User: The target is the bacterial ribosomal RNA large subunit methyltransferase H.

Target sequence: MLKITILAVGKLKKEYYKKAFDEYLKMIAPYASVKIEELAPEPFYDNSDKEKIKEKESLKIIKYLDKFPQTKVIVLDEGGKEFQSKMFSQFLFKNETEHIIFVIGGTLGFGREIFNYKNAIRISLSQMTFPHEMVRVILVEQIYRTIAINKNKSYHY

Starting binder: GDSEEDAAAFAAIMESMIDAAKKGNPDEEDKEELKELFRLLFRNAAARNGDDPDVVEEARKFYERVERELDDS

Here is the predicted structure of the unmutated complex.
Amino acid sequence: MLKITILAVGKLKKEYYKKAFDEYLKMIAPYASVKIEELAPEPFYDNSDKEKIKEKESLKIIKYLDKFPQTKVIVLDEGGKEFQSKMFSQFLFKNETEHIIFVIGGTLGFGREIFNYKNAIRISLSQMTFPHEMVRVILVEQIYRTIAINKNKSYHY
Amino acid sequence: GDSEEDAAAFAAIMESMIDAAKKGNPDEEDKEELKELFRLLFRNAAARNGDDPDVVEEARKFYERVERELDDS
Repeated sequence: MLKITILAVGKLKKEYYKKAFDEYLKMIAPYASVKIEELAPEPFYDNSDKEKIKEKESLKIIKYLDKFPQTKVIVLDEGGKEFQSKMFSQFLFKNETEHIIFVIGGTLGFGREIFNYKNAIRISLSQMTFPHEMVRVILVEQIYRTIAINKNKSYHY
Repeated sequence: GDSEEDAAAFAAIMESMIDAAKKGNPDEEDKEELKELFRLLFRNAAARNGDDPDVVEEARKFYERVERELDDS
């Protein structure tokens, strides 16, 4: 069974995002094992060095990723290559992928360390900037729709 | 088929989000954020189905209903 890890900095706080996220997870569950890993965000205040905060958060992410050196890593970043559903199909189903880690950053985004991480593919889910909690909902919606398309593709061919 | 399953799943999620939002006493920023998310999800559904007219029309009707329900909150 395909294993999906969603590695995110911070937690879902708004109930409507939690509800949507949980419902999509239920619909994914027959087809894939989904694990949610939430890393504590770095606290920052007025006059905090934002670049240092982004660096610290990215190093926490890299520390987690280093435990899985052979795993495909997809970094969701607004500056990444624009993504379409058929690319998710290739990520999830091509080459007998066993485990994928999707990475969602904190509110400040990523430090440069994550962009140089080996085996990471950098992707934008949309040309528009979204709140980080919304990105989680969009991600699981895209995962579910990709699974549904792949399932129905068998019926079309 | 897949458009019927997709539409039913989508509708269930949208109802759950609307119900949760109404219970959370959303402010205007929350309402606008939700409308934008729904608009994106509807657009993605239409594009994924090759802009099938039935999918597009169903999504439009759902979005209009969502706007009314959030505006009434």

Expert: Nothing here is measured in a lab: all structures are computed, and each effect is judged by how a prediction model rates the interface.

User: What does D30Y+E33V+L34I do to the starting binder?

Expert: Predicted affinity decreases sharply, and no reliable pose emerges. In the binder's second helix, Asp30 and Glu33 both form salt bridges with target Lys14 and hydrogen-bond to target Tyr16 and Tyr17 respectively, while Leu34 rests against Tyr16. The edits remove both charges and reshape that leucine, so no single cause stands out.

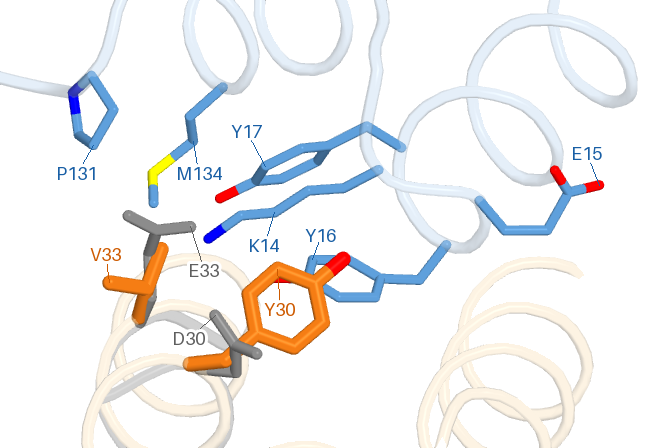
E33V and D30Y near target Lys14, Tyr16 and Tyr17, overlaid on the earlier pose, with old side chains gray, new ones orange and target residues blue. Each close-up shows one of several predicted models, with close polar atoms joined by dashes; the text goes by what most predictions agree on, which may be fewer bonds.

User: And E33D alone?

Expert: Predicted binding is stronger. The shorter aspartate gives up the bonds to target Lys14 and Tyr17 but stays against Pro131 and Met134. Those bonds therefore seem dispensable, though the contacts don't explain the gain. This becomes the current lead.

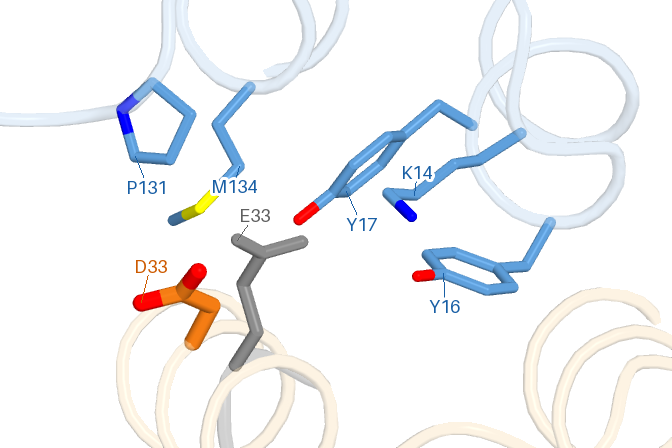
E33D with target Lys14, Tyr17, Pro131 and Met134.

User: What about M14K?

Expert: Predicted affinity decreases. Met14, in the binder's first helix, only grazes target Tyr24, and the lysine meets Tyr157 instead. Binder Asp6 loses its hydrogen bond to target Tyr144, and binder Ile13 loses touch with target Ala20, suggesting that the helix sits less well.

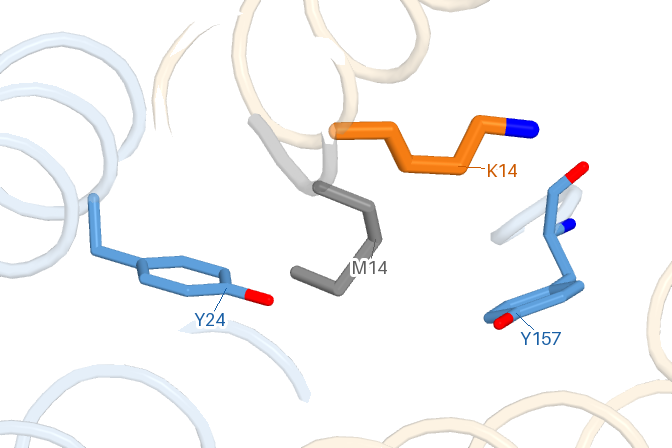
M14K with target Tyr24 and Tyr157.

User: How does A21E+R48H+V55A fare?

Expert: Predicted binding is much weaker, with no dependable pose. In the current lead, binder Ala21 touches target Tyr16, binder Arg48 hydrogen-bonds to target Gln142 and lies along Arg145 and Ile149, and binder Val55 has no consistent target contact. A charge beside Tyr16 or a shorter reach at 48 could be responsible.

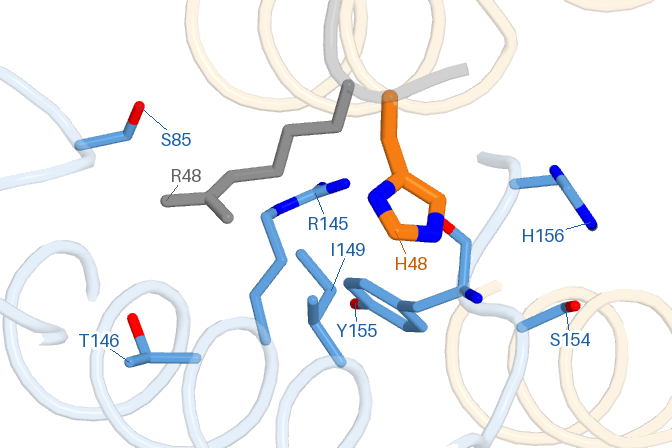
R48H near target Arg145 and Ile149, overlaid on the earlier pose.

User: What happens with D6E+E36Q+R48F?

Expert: Predicted affinity increases. Binder Glu6 forms a salt bridge with target Arg145, replacing the aspartate's hydrogen bond to Tyr144. Binder Gln36 settles against target Met128, which the glutamate only brushed. Binder Phe48 gives up the bond to target Gln142 but covers Arg145, Ala148 and Ile149, removing a positive charge beside Arg145. Better charge matching and nonpolar packing may both help. All three edits enter the current lead.

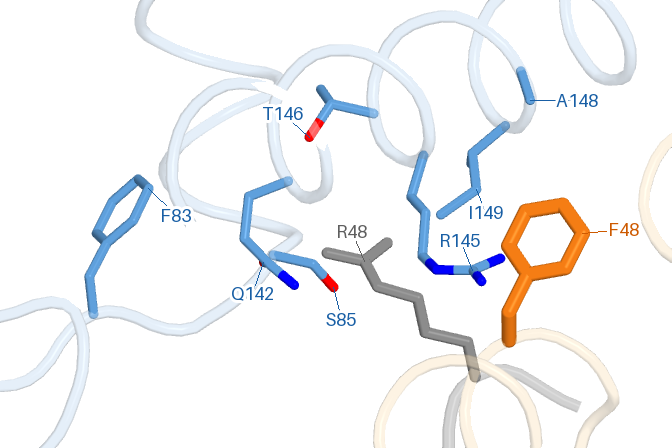
R48F with target Gln142, Arg145, Ala148 and Ile149.

User: And D2S+L40G+A45M?

Expert: Predicted affinity falls steeply, and the model cannot place the binder reliably. Binder Asp2 and Ala45 only skim the target, whereas Leu40 lies against target Phe130 and Ile138. Glycine removes that side chain and tends to loosen helices, making it the likeliest cause, though it is not isolated.

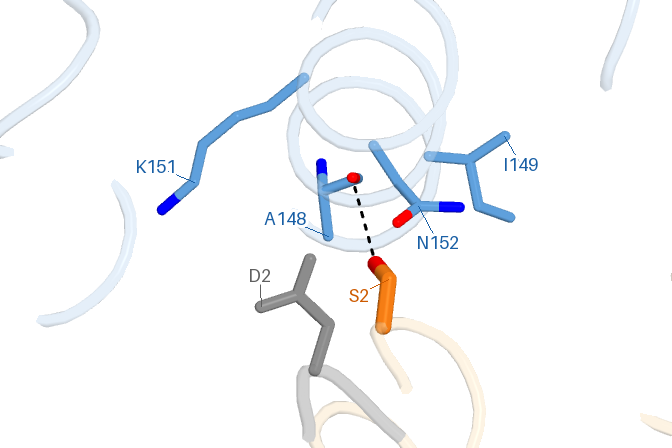
D2S near target Lys151 and Asn152.

User: What does E5W+L37W+N44L give?

Expert: Much weaker predicted binding, without a trustworthy pose. Binder Glu5 has no regular contact, but Leu37 nestles among target Tyr17, Met134, Val137 and Ile138, where tryptophan may be too large. Leucine at binder position 44 also cannot keep the asparagine's hydrogen bond to target Glu141.

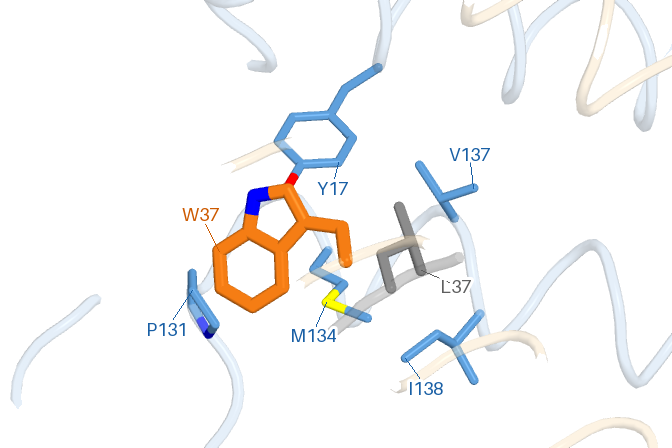
L37W with target Tyr17, Met134, Val137 and Ile138.

User: How about A21L+D30K+F48Y?

Expert: There is a large decrease in predicted affinity, and the pose is uncertain. D30K turns the binder's salt-bridge partner for target Lys14 into a like charge, a plausible penalty. The other edits add bulk by target Tyr16 and a hydroxyl near Ala148 and Ile149, and their effects cannot be separated.

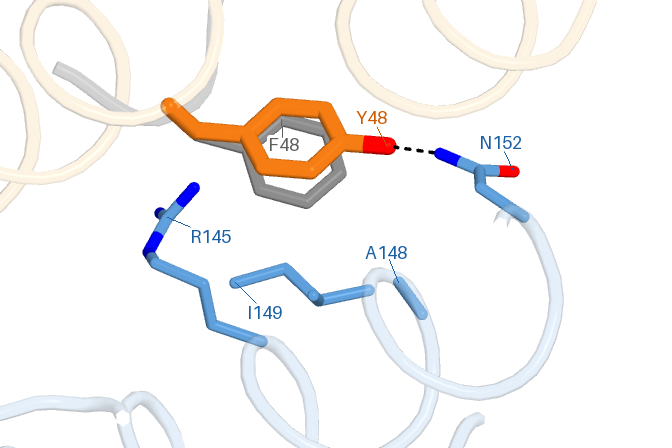
F48Y with target Arg145, Ala148 and Ile149.

User: What does D2E do?

Expert: Predicted affinity is essentially unchanged. Asp2, in the binder's opening loop, just brushes target Asn152, while glutamate reaches a salt bridge with Lys151. An exposed ion pair on a flexible end probably adds little. The current lead keeps Asp2.

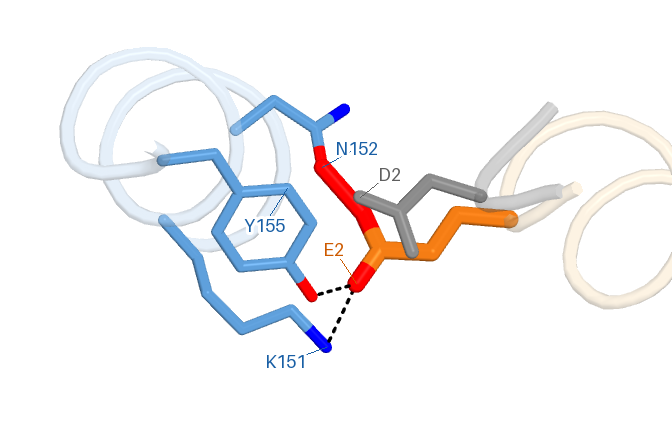
D2E with target Lys151 and Asn152.

User: And M17W+Q36S+F48Y?

Expert: Predicted binding is far weaker, with no settled pose. Tryptophan may crowd the spot where binder Met17 meets target Ala20, and serine may fall short of target Met128, which binder Gln36 reaches. F48Y appears in another large loss, but again with other edits.

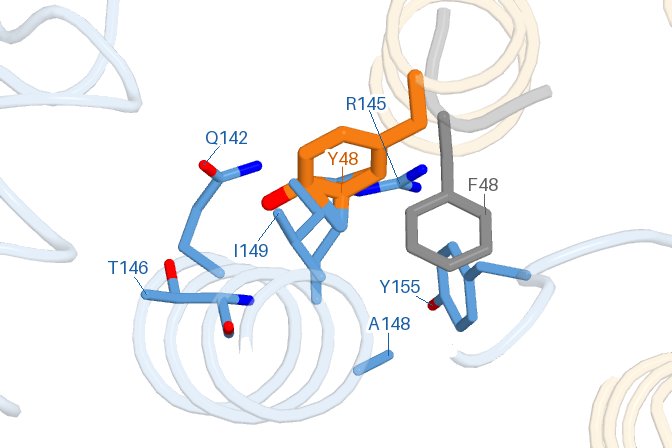
F48Y near target Gln142, Arg145, Ala148 and Ile149.

User: What comes of A21D+D33N+L37V?

Expert: Predicted affinity decreases greatly. Binder Val37 keeps only target Met134, losing Tyr17, Val137 and Ile138. Binder Asn33 leaves target Pro131 and Met134 to hydrogen-bond with Tyr16. Binder Asp21 still touches that tyrosine, and binder Met17 and Asp30 gain contact with it. Gathering around Tyr16 apparently does not compensate for the lost hydrophobic packing.

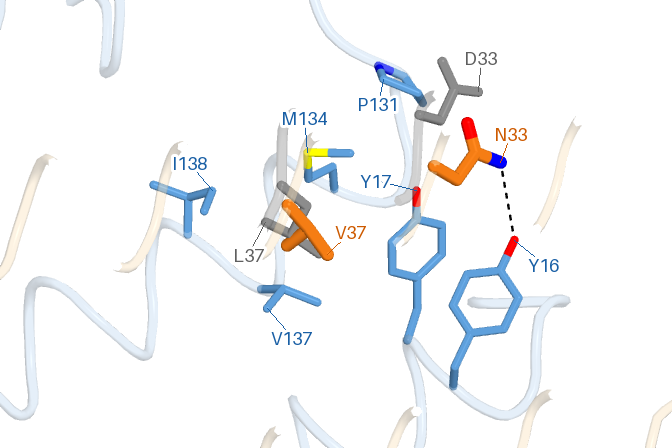
L37V and D33N with target Tyr16, Tyr17, Met134 and Ile138.

User: What about L37Q alone?

Expert: Predicted binding is weaker, and the binder adopts a different pose. Glutamine hydrogen-bonds to target Tyr16 and Tyr17 but abandons Met134, Val137 and Ile138. That patch seems to need a nonpolar side chain of about leucine's size, consistent with the tryptophan and valine designs.

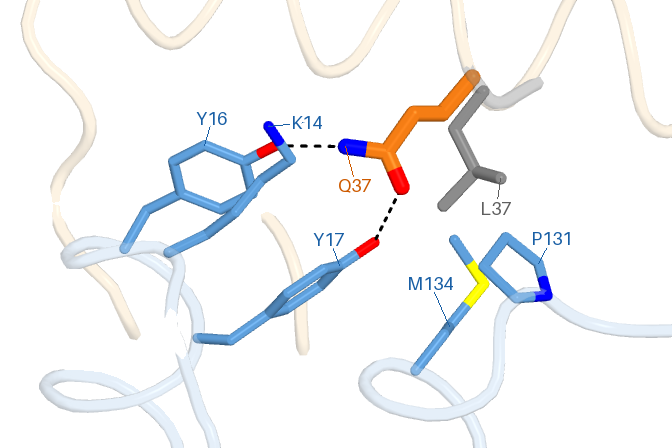
L37Q near target Tyr16, Tyr17 and Met134, with the old binder overlaid on the new pose.

User: And L41M?

Expert: Predicted affinity decreases. Binder Leu41 rests against target Glu141, whereas methionine turns to Tyr24, and binder Gln36 gains contact with target Phe130. Branched leucine may fit better than flexible methionine, but the contacts leave the reason open.

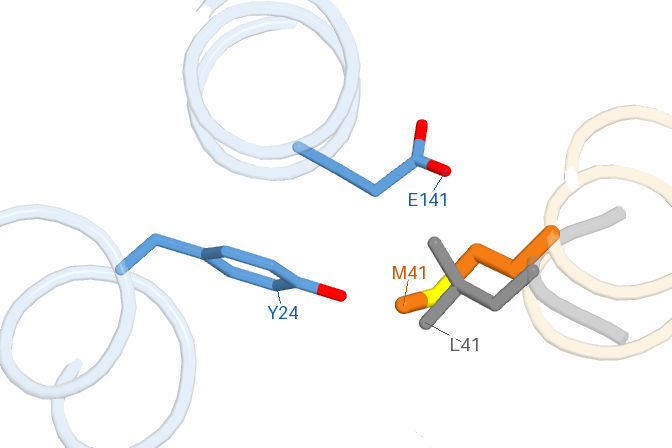
L41M with target Tyr24 and Glu141.

User: How does N44S fare?

Expert: Predicted binding stays about the same. Serine keeps the binder's hydrogen bond to target Glu141 and adds one to Gln142, while losing the asparagine's packing against Glu141. Either small polar residue seems to serve, and the current lead retains Asn44.

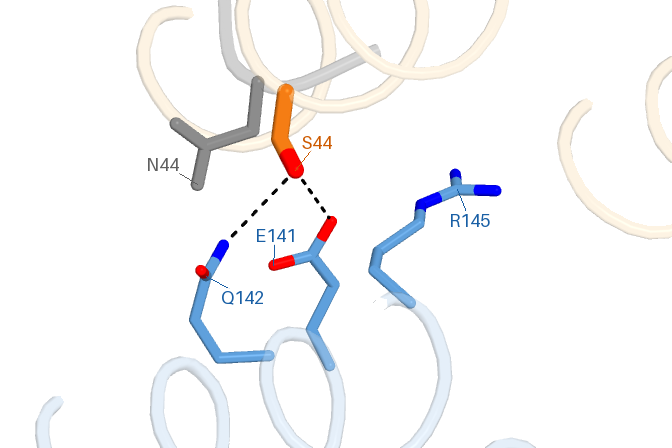
N44S with target Glu141, Gln142 and Arg145.

User: What happens with M17Y+L34N+L41R?

Expert: Predicted affinity plunges, and no clear pose remains. Binder Met17, Leu34 and Leu41 lie against target Ala20, Tyr16 and Glu141 respectively. Replacing them with a bulky ring, an amide and a charge probably disrupts the nonpolar face of both helices, even though arginine could in principle pair with Glu141.

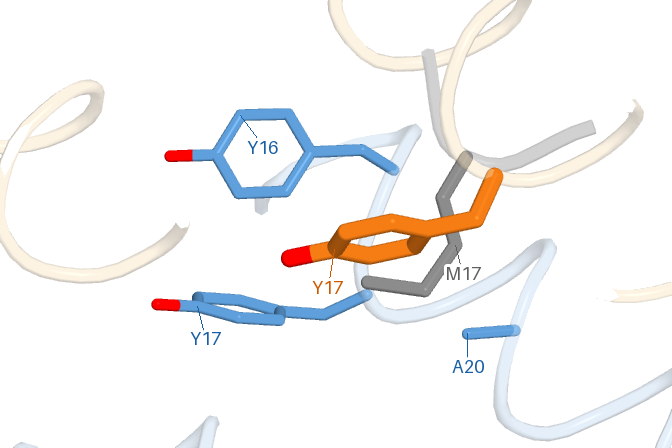
M17Y with target Tyr16, Tyr17 and Ala20.

User: And D2S+E6R+N44M?

Expert: Predicted binding is much weaker. Binder Arg6 touches target Ala148 and Ile149 but replaces the salt bridge to Arg145 with a like charge. Binder Met44 trades the hydrogen bond to target Glu141 for packing against Ile138 and Gln142. Binder Ser2 hydrogen-bonds to target Asn152, while contacts with Pro131, Val137 and Ala148 disappear from other binder positions. The charge reversal and the lost Glu141 bond are both plausible causes.

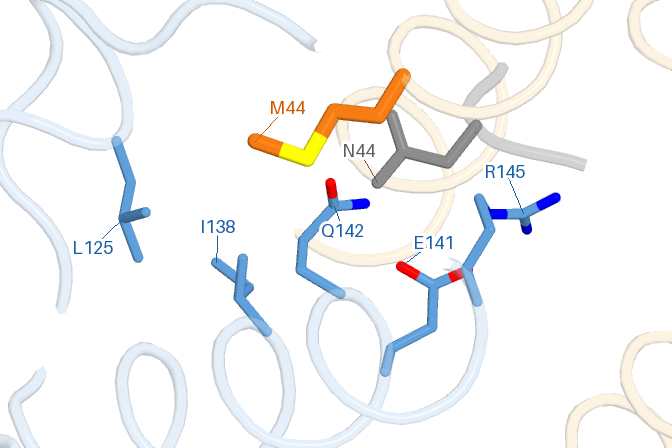
N44M with target Ile138, Glu141 and Gln142.

User: What does A21L+D33P+A45F do?

Expert: Predicted affinity increases. Binder Leu21 loses the alanine's contact with target Tyr16, binder Pro33 keeps target Met134 but not Pro131, and binder Phe45 only grazes target Arg145, as alanine did. The first helix also changes partners: its Glu6 gains target Met27 and Tyr144 and its Ala9 gains Glu23, while its Ile13, Met17 and Ala20 lose target Met27, Ala20 and Glu15 respectively. The edited residues' contacts don't explain the gain, which may reflect a subtle reseating. The current lead takes all three edits.

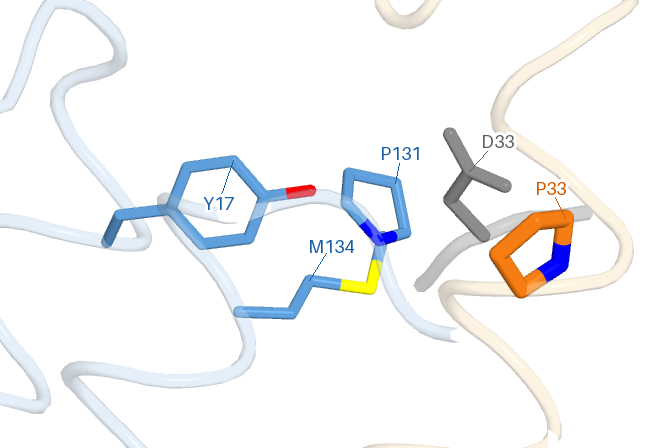
D33P with target Tyr17, Pro131 and Met134.

User: How about A9F+A12K+N44S?

Expert: Predicted affinity decreases markedly. Binder Phe9 adds target Tyr24 and Tyr144 to the alanine's contacts with Glu23 and Met27, but binder Glu6 loses Met27. Binder Lys12, replacing a marginal alanine, forms a salt bridge with target Glu23 yet sits near Lys26. Binder Ser44 hydrogen-bonds to target Glu141 and Arg145. The new contacts may come at the cost of displacing the first helix.

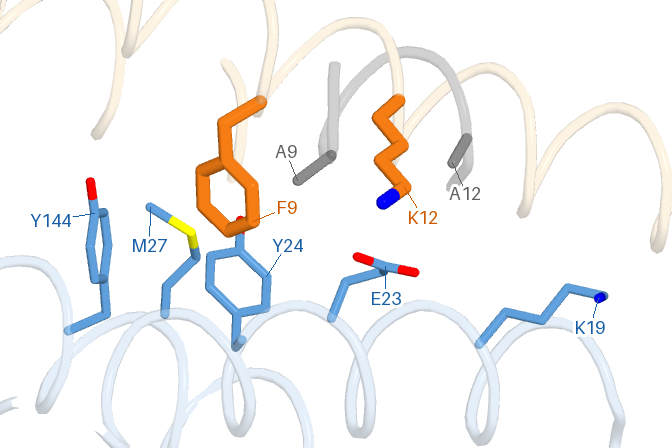
A9F and A12K with target Glu23, Tyr24, Met27 and Tyr144.

User: And A9F+I13V+N44S?

Expert: Predicted binding is far weaker here too. Binder Phe9 makes the same contacts, Glu6 again loses target Met27, and Ser44 keeps the bond to target Glu141. The smaller binder Val13 loses target Ala20, and binder Ser16 and Met17 lose target Lys19 and Tyr16 respectively. Since N44S alone is neutral on an earlier lead, the shared A9F is the main suspect, perhaps because its ring wedges the helix out of place.

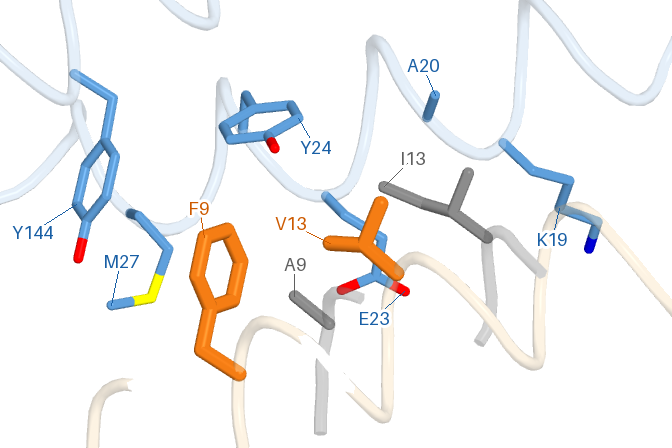
A9F and I13V with target Ala20, Glu23, Tyr24 and Met27.

User: Which design is best overall?

Expert: The current lead, carrying D6E+A21L+E33P+E36Q+A45F+R48F relative to the start. Its predicted binding is far stronger than the starting binder's, and its interface is modelled with confidence.

Final binder: GDSEEEAAAFAAIMESMIDALKKGNPDEEDKEPLKQLFRLLFRNFAAFNGDDPDVVEEARKFYERVERELDDS

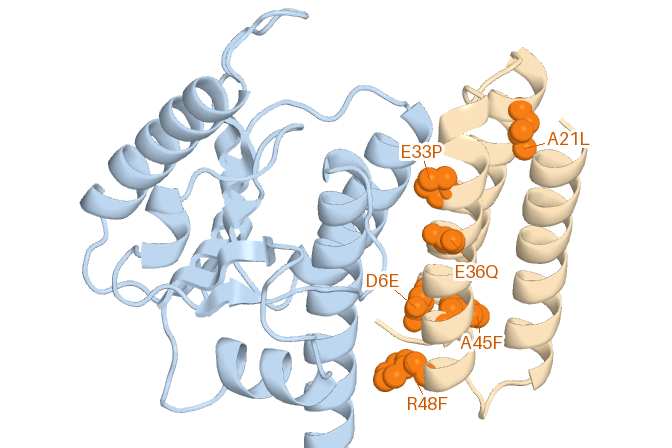
The final complex, with the target pale blue, the binder pale orange and side chains that differ from the start as orange spheres.

User: What does this target want from a binder?

Expert: The predictions favor two helices presenting well-fitted nonpolar side chains. The clearest evidence is for binder Leu37, against target Tyr17, Met134 and Ile138, and Leu41, against target Tyr24 and Glu141, since a single edit at either weakens predicted binding. Binder Leu34 and Leu40 extend this face, and Ala9, Ile13 and Met17 line the target helix running from Tyr16 to Met27.

Around target Arg145, the favored combination is an acid at binder position 6 and phenylalanine at 48, though neither is tested alone. Binder position 44 suits a small hydrogen-bonding partner for target Glu141. Position 33 can be compact and needs no salt bridge, while Gln36 rests against target Met128 and Phe130.

The predictions argue against a polar residue at binder position 37, methionine at 41 and lysine at 14. With less certainty, because these edits come in groups, they disfavor bulky rings at 9, 17 or 37, glycine at 40, and positive charges facing target Lys14 or Arg145. Extra contacts alone do not ensure stronger predicted binding.